# Fitting a minibinder to a PqqD family protein

The starting design is a 67-residue minibinder that rests an N-terminal loop and two helices against its target, a PqqD family protein from an unclassified Emticicia.

Target sequence: MNQKLNTTEIIIRKKENIESNILGDELVIMNVETGKYITLNNIATVIWEKLEQPTTAENLIQHLISRFDVNEDQCARETYAFLEKLKEQGLIS

Starting binder: MKLKFESDQSDADQLKRVIMALDLAIKRLEKRIKSGEGSEEEKEADKKMLKLVKKYRKEFKEELKEQ

Folding the sequences together gives this model.
């Protein structure tokens, strides 16, 4: 059973049964089918918006690298960890 | 630079934020239902969503009391 995302696998954001609200400068997202939730800071919200269209981890990582002066390997590790969290919450597939 | 994608906060603080977000959702849904706008399908979906959001809010408030 393989639950890990690879860099070229297409990531699809859940389209229905999501409730989201801005609270201060954070975005709170809940999967209403499961009751699982996550709060996103400003940087994570950029990724969430990019996921409105199917994309890959490779594309997301390159976008972050293009906007921020970050180590590519660490950016990749943090991005994958975040995407795995979204998958655990049922927010992407 | 380390990228952070989630807020640095305790489980209790995160739960309080979710409850506040659900309160906002309830207000929005109740206002939309009262307005009578939307198709019959949209109104029914709003009523179903309102019931779900209220259920989760109650469950999360009970969870918060246990902390």
């Amino acid at each position: 059973m393989n639950q890990k995302l690879n860099t070229t696998e297409i990531i699809i954001r859940k389209k229905e049964n999501i409730e989201s609200n801005i609270l201060g400068d954070e975005l709170v997202i809940m999967n209403v089918e499961t009751g699982k939730y996550i709060t996103l800071n400003n940087i994570a919200t950029v990724i969430w918006e990019k996921l409105e269209q199917p994309t890959t981890a490779e594309n997301l990582i390159q976008h972050l690298i293009s906007r921020f002066d970050v180590n590519e390997d660490q950016c990749a590790r943090e991005t994958y960890a975040f995407l795995e969290k979204l998958k655990e919450q049922g927010l992407i597939s | 630079m380390k990228l952070k994608f989630e807020s640095d906060q305790s489980d209790a603080d995160q739960l309080k934020r979710v409850i506040m977000a659900l309160d906002l959702a309830i207000k929005r849904l109740e206002k939309r239902i009262k307005s009578g706008e939307g198709s019959e399908e949209e109104k029914e979906a709003d009523k179903k969503m309102l019931k779900l959001v209220k259920k989760y809010r109650k469950e999360f408030k009970e969870e918060l009391k246990e902390q």

The binder's loop reaches the target's helices, placing Phe5 in a largely hydrophobic pocket that includes target Ile43, Ala44, Ile47 and Phe82. Binder helix 1 crosses the target's strands, while helix 2 covers target Met30, Val32 and Tyr37.

Every structure and outcome here reflects how a prediction model sees the interface, and none comes from an experiment. Each round is compared with the baseline, the best design so far.

## The loop and the start of helix 1

What happens when the loop mutation F5H is paired with R17Y in helix 1? Predicted binding is far weaker, and the binder can no longer be placed reliably. Binder Phe5 had filled the pocket, and Arg17 had formed a salt bridge with target Glu26. Either the more polar ring at position 5 or the lost charge at 17 could be responsible.

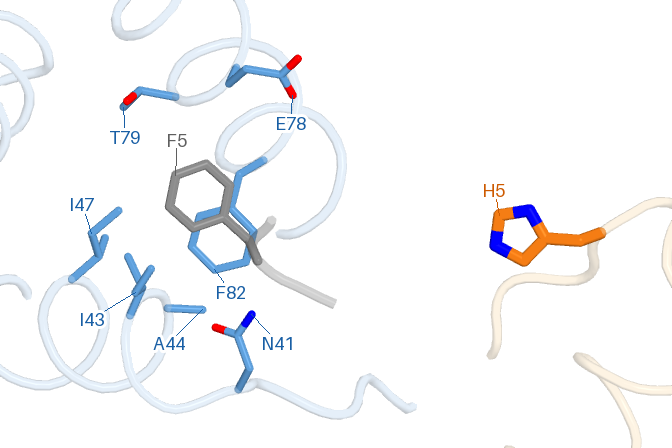
F5H, laid onto the earlier design's pose, with the old side chain gray, the new one orange and target residues such as Ile43, Ile47 and Phe82 blue. These views use one predicted model apiece and draw its polar contacts as dashes; some don't hold up in repeat predictions, and the text doesn't count them.

Does Q14R, in helix 1, make a difference? Predicted affinity is about the same, so the baseline stands. Arginine lies against target Tyr37, which glutamine only grazes, but the closer contact brings no evident gain.

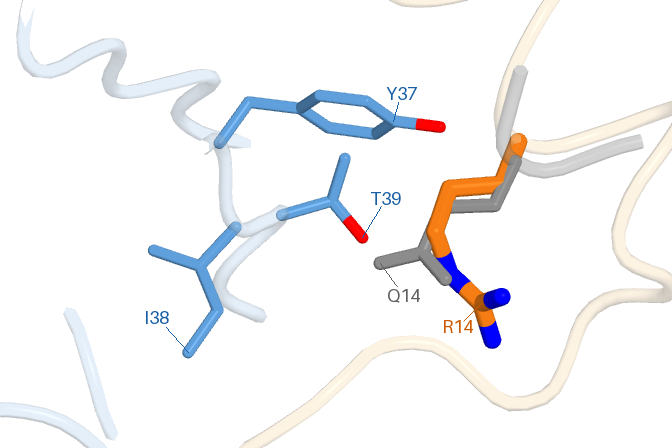
Q14R beside target Tyr37, Ile38 and Thr39.

How about L15K, one position along? It is predicted to be neutral and is not kept. Both leucine and lysine merely brush target Tyr37, so the interface changes little.

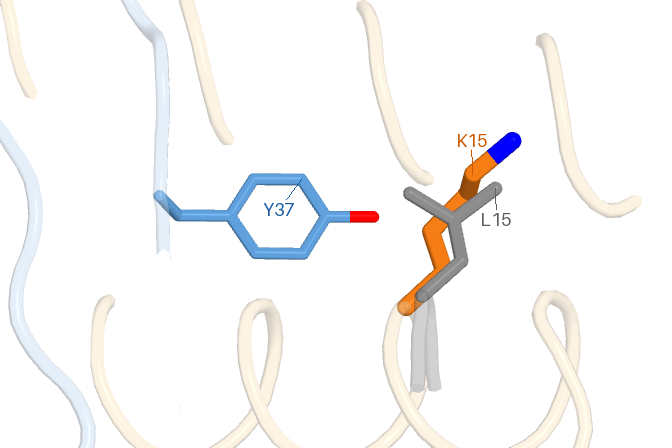
L15K with target Tyr37.

What does M1Q do at the tip of the loop? The variant comes out level in the prediction, and methionine stays. A backbone hydrogen bond to target Gln74 replaces packing against target Val70, perhaps an even trade, while binder Phe5 loses touch with target Leu64.

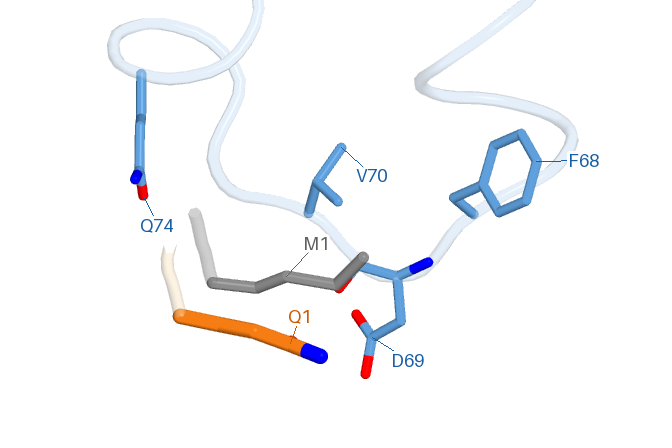
M1Q near target Val70 and Gln74.

Does L3I, a swap between isomers in the loop, matter? The design is predicted to bind more tightly and becomes the baseline. Leucine touched target Ile43 and Cys75; isoleucine settles among target Ala44, Ile47, Glu78, Thr79 and Phe82, with a backbone hydrogen bond to Glu78. The backbone pairing with target Asn41 passes from binder Phe5 to Lys4. The loop seems to shift register, possibly because β-branched isoleucine suits both an extended chain and the pocket that Phe5 had held.

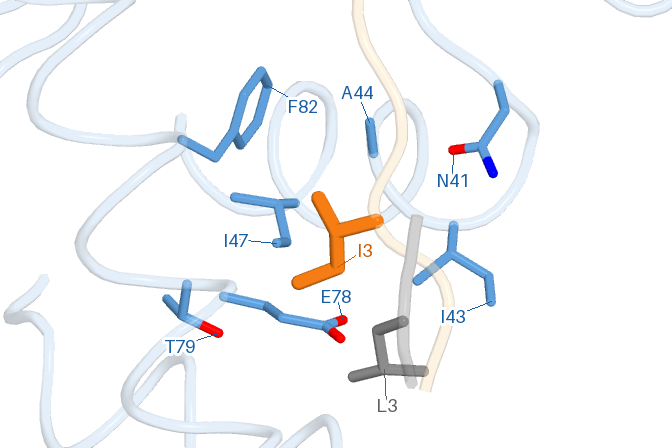
L3I among target Ala44, Ile47, Glu78, Thr79 and Phe82.

How does Q14Y fare in helix 1 of this baseline? Predicted affinity is lower, and the mutation is dropped. Binder Gln14 now hydrogen-bonds to target Thr39. Tyrosine touches target Tyr37 and Thr39 but lacks that bond, and binder Gln9 and Leu15 lose their contacts with Tyr37, suggesting that the rigid ring crowds its neighbours.

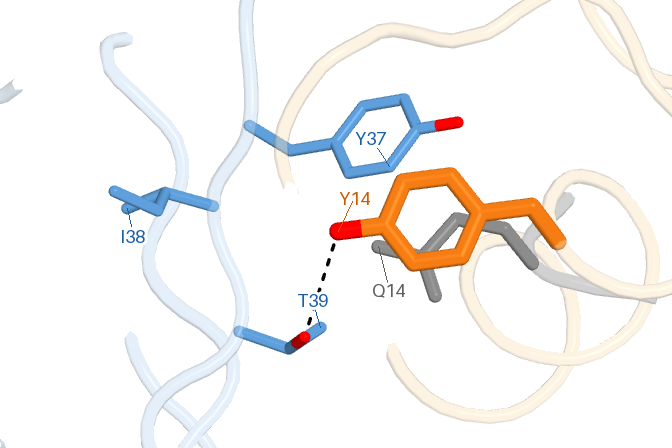
Q14Y beside target Tyr37 and Thr39.

What if L15A shortens the next side chain? Predicted binding is much weaker, so leucine remains. In this baseline binder Leu15 rests on target Tyr37, whereas the alanine variant yields no trustworthy placement. Since lysine was tolerated earlier, a long side chain may help support this part of the binder, though the contacts do not explain so large a loss.

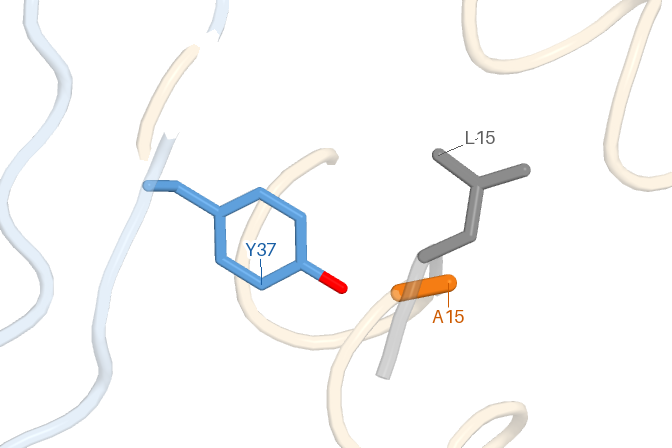
L15A with target Tyr37.

And M1S, back at the loop's tip? It comes out behind in the prediction and is set aside. Serine hydrogen-bonds to the backbone of target Asp69 but gives up methionine's packing on target Val70 and Glu78. Binder Ile3 also slips away from target Ala44 and Ile47. Glutamine was tolerated before the loop shifted, so length may count for more than hydrophobicity here.

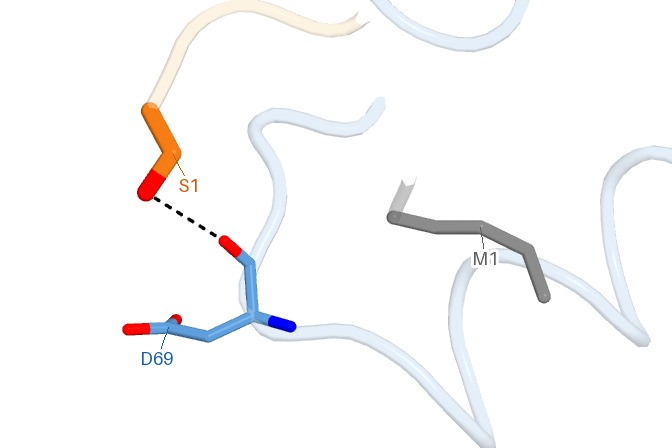
M1S near target Asp69, with the old binder laid onto the new pose.

## Along the target's strands

What comes of combining A21S in helix 1 with L52K in helix 2? Predicted binding is stronger, and both mutations are carried forward. Serine adds a side-chain hydrogen bond to target Asn21 while still fitting against target Val28. Lysine keeps leucine's contact with target Val32 and reaches target Asn17 with a hydrogen bond. Each adds a polar partner while retaining its own packing, so either could be the source of the gain. Binder Leu15, meanwhile, leaves target Tyr37.

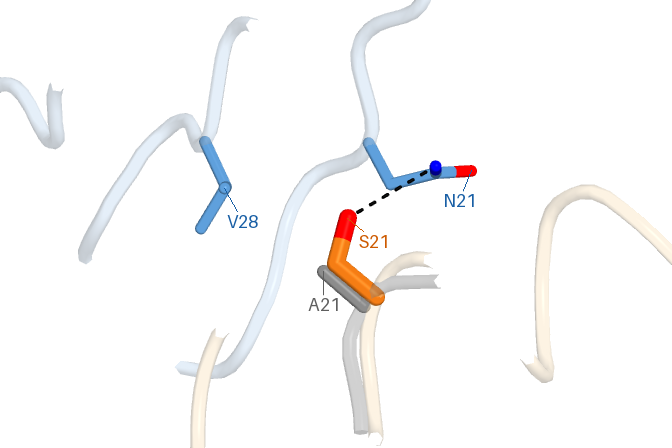
A21S with target Asn21 and Val28.

How does the loop respond to F5L? The variant is predicted to bind more weakly, so phenylalanine stays. Binder Phe5 now lies against target Ile38, Phe82 and Lys85. Leucine reaches the same residues and even pairs its backbone with target Thr39, but binder Lys4, Ser7 and Gln9 lose contacts. The broader ring may hold the rest of the loop in position.

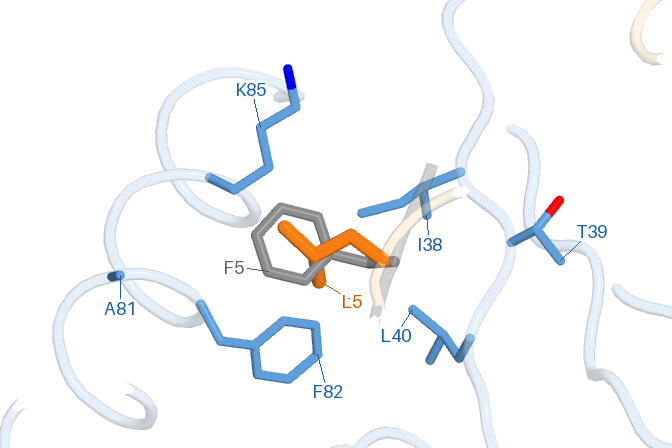
F5L among target Ile38, Thr39, Phe82 and Lys85.

What about K4Q in the loop together with L22Y in helix 1? The pair is predicted to be deleterious and is discarded. Glutamine adds a hydrogen bond to target Asn41, and tyrosine extends beyond target Met30 to Val32. However, binder Tyr56 loses target Met30, and binder Gln9 no longer lies against target Tyr37. Those losses may outweigh the gains, but neither mutation can be singled out.

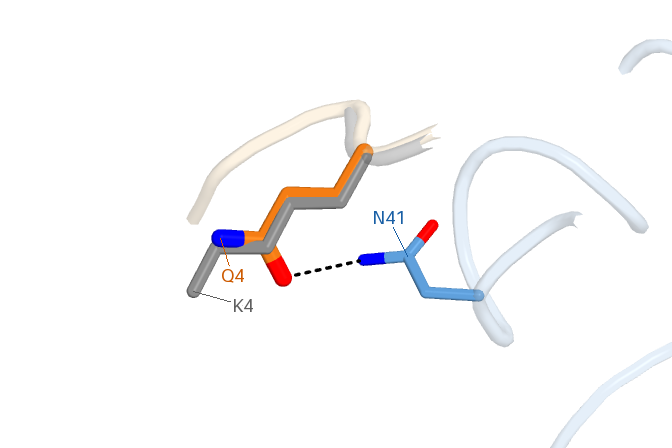
K4Q beside target Asn41.

## The target's helices and the edges of the site

What follows when K2F puts a ring in the loop? Predicted affinity is higher, making this the new baseline. Lysine offered only a backbone hydrogen bond to target Asn41. Phenylalanine keeps it, adds another to target Glu78, and nestles among target Ile43, Phe68, Val70 and Cys75. Binder Met1 yields that patch and moves to target Glu78. The ring probably covers the hydrophobic surface more fully than methionine did.

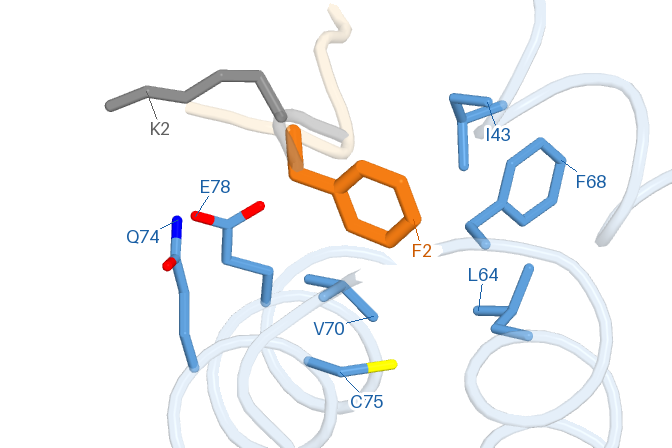
K2F among target Ile43, Phe68, Val70 and Cys75.

Does L24K in helix 1 shift the balance? Predicted binding is essentially unchanged, and leucine is retained. Both side chains lean on target Asn21. Lysine adds a hydrogen bond to the backbone of target Ile22, perhaps offset by contacts that binder Phe5 and Tyr56 lose.

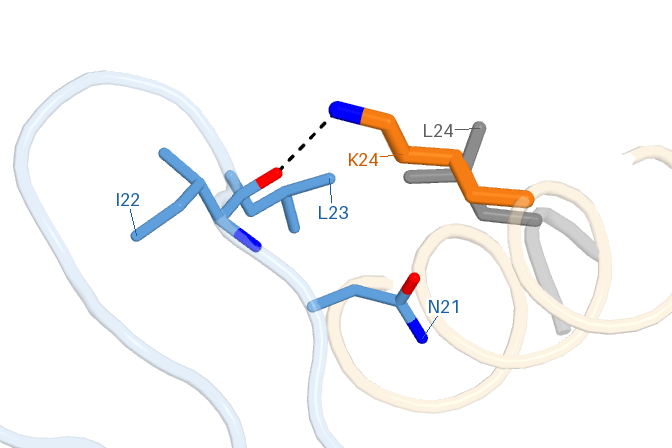
L24K near target Asn21, Ile22 and Leu23.

What does removing a loop charge with K4L do? It is predicted to be neutral, leaving the baseline as it is. Leucine preserves lysine's packing and backbone hydrogen bonds with target Asn41, which suggests that this position works mainly through its backbone.

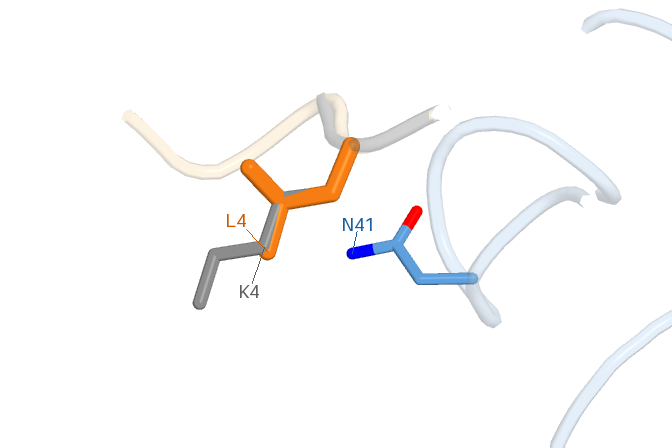
K4L beside target Asn41.

And adding a charge to helix 1 with L29E? The prediction puts it level with the baseline, and it is not adopted. Leucine scarcely reaches target Glu19. Glutamate brings a like charge near it at no apparent cost, possibly because water screens this edge of the interface.

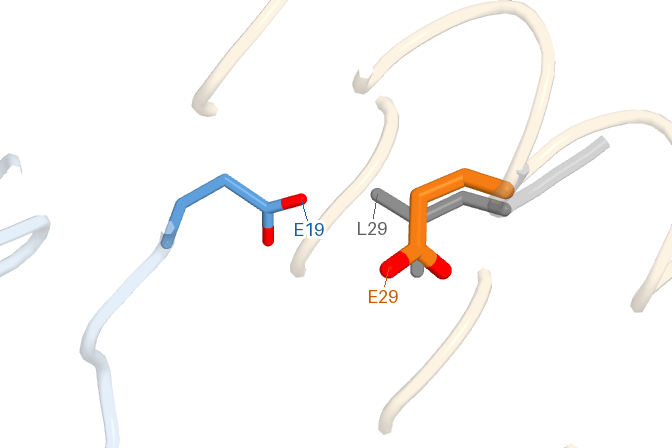
L29E near target Glu19.

Where does F2S in the loop, combined with A25P in helix 1, leave the design? It falls far behind in the prediction, and neither mutation is kept. Serine gives up all of the ring's hydrophobic packing. Proline keeps alanine's contact with target Glu19 and also touches target Asn21, but cannot donate a helical backbone hydrogen bond. Nearby, binder Ser21 loses its side-chain bond to target Asn21, and binder Leu22 leaves target Met30. Both lost packing and a distorted helix are plausible causes.

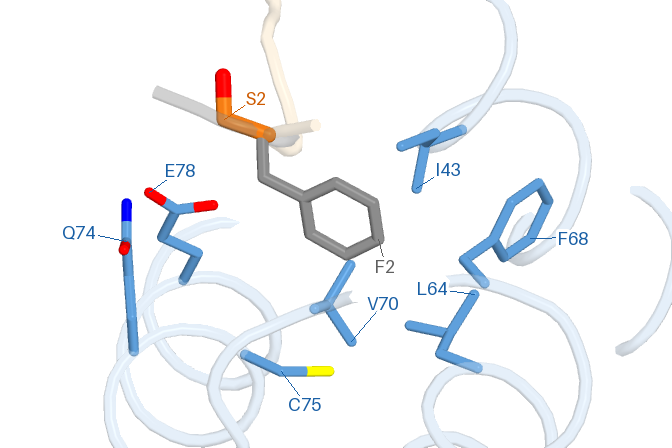
F2S with target Ile43, Phe68, Val70 and Cys75.

## The binder's helices across the sheet

What is the effect of L22Y in helix 1 alongside Y56W in helix 2? Predicted affinity hardly moves, so the baseline holds. Tyrosine sits on target Met30 as leucine did. Tryptophan still covers target Val32, Thr34 and Gly35, but loses Met30 and the hydrogen bond to the Gly35 backbone. New contacts from binder Ser21, Arg28 and Lys52 may compensate.

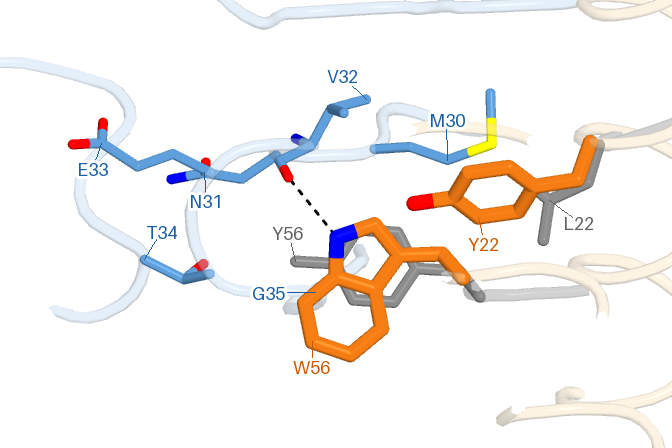
Y56W and L22Y around target Met30, Val32, Thr34 and Gly35.

Does R17K, exchanging one positive residue for another in helix 1, change anything? It is predicted to be beneficial and is kept. Lysine preserves the salt bridge to target Glu26 and also lies against target Leu23, which arginine no longer does in the baseline. Its slimmer chain may serve both partners more easily.

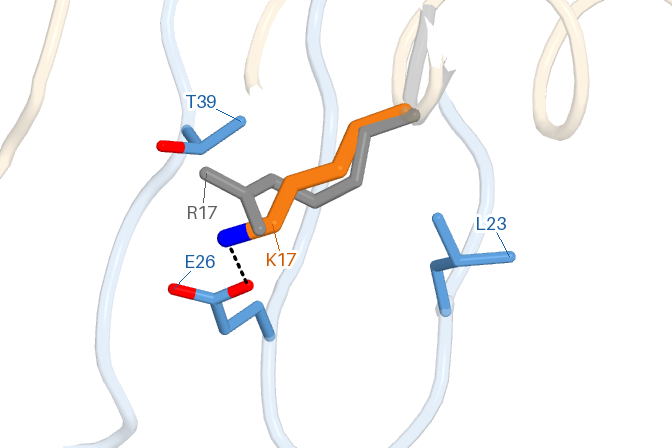
R17K with target Leu23 and Glu26.

## The whole interface

The best design overall carries K2F, L3I, R17K, A21S and L52K, and is predicted to bind far more tightly than the starting one.

Its sequence: MFIKFESDQSDADQLKKVIMSLDLAIKRLEKRIKSGEGSEEEKEADKKMLKKVKKYRKEFKEELKEQ

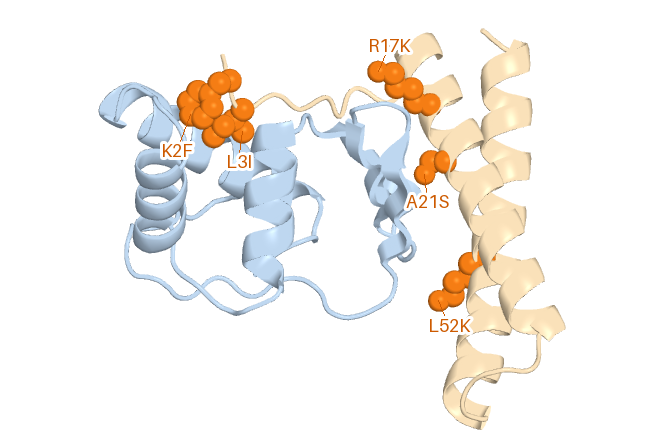
The final complex, with the target pale blue, the binder pale orange and side chains that differ from the start shown as orange spheres.

In the binder's loop, the predictions favor hydrophobic anchors: a ring at position 2 against target Ile43, Val70 and Cys75, isoleucine at 3 in the pocket between the target's helices, and phenylalanine at 5 over target Ile38 and Phe82. Binder position 4 pairs its backbone with target Asn41 and accepts lysine or leucine.

Across the strands, they favor binder residues that can make polar contacts: Gln14 for target Thr39, Lys17 for target Glu26 and Leu23, and, tested only together, Ser21 and Lys52 for target Asn21 and Asn17. Binder Leu22 and Tyr56 cover target Met30, with no predicted gain from enlarging both, while positions 24 and 29 tolerate a charge.

The predictions argue against short side chains at binder positions 1 and 15, tyrosine at 14 and leucine at 5. They also disfavor F5H with R17Y, K4Q with L22Y, and F2S with A25P, though these warnings apply to the pairs.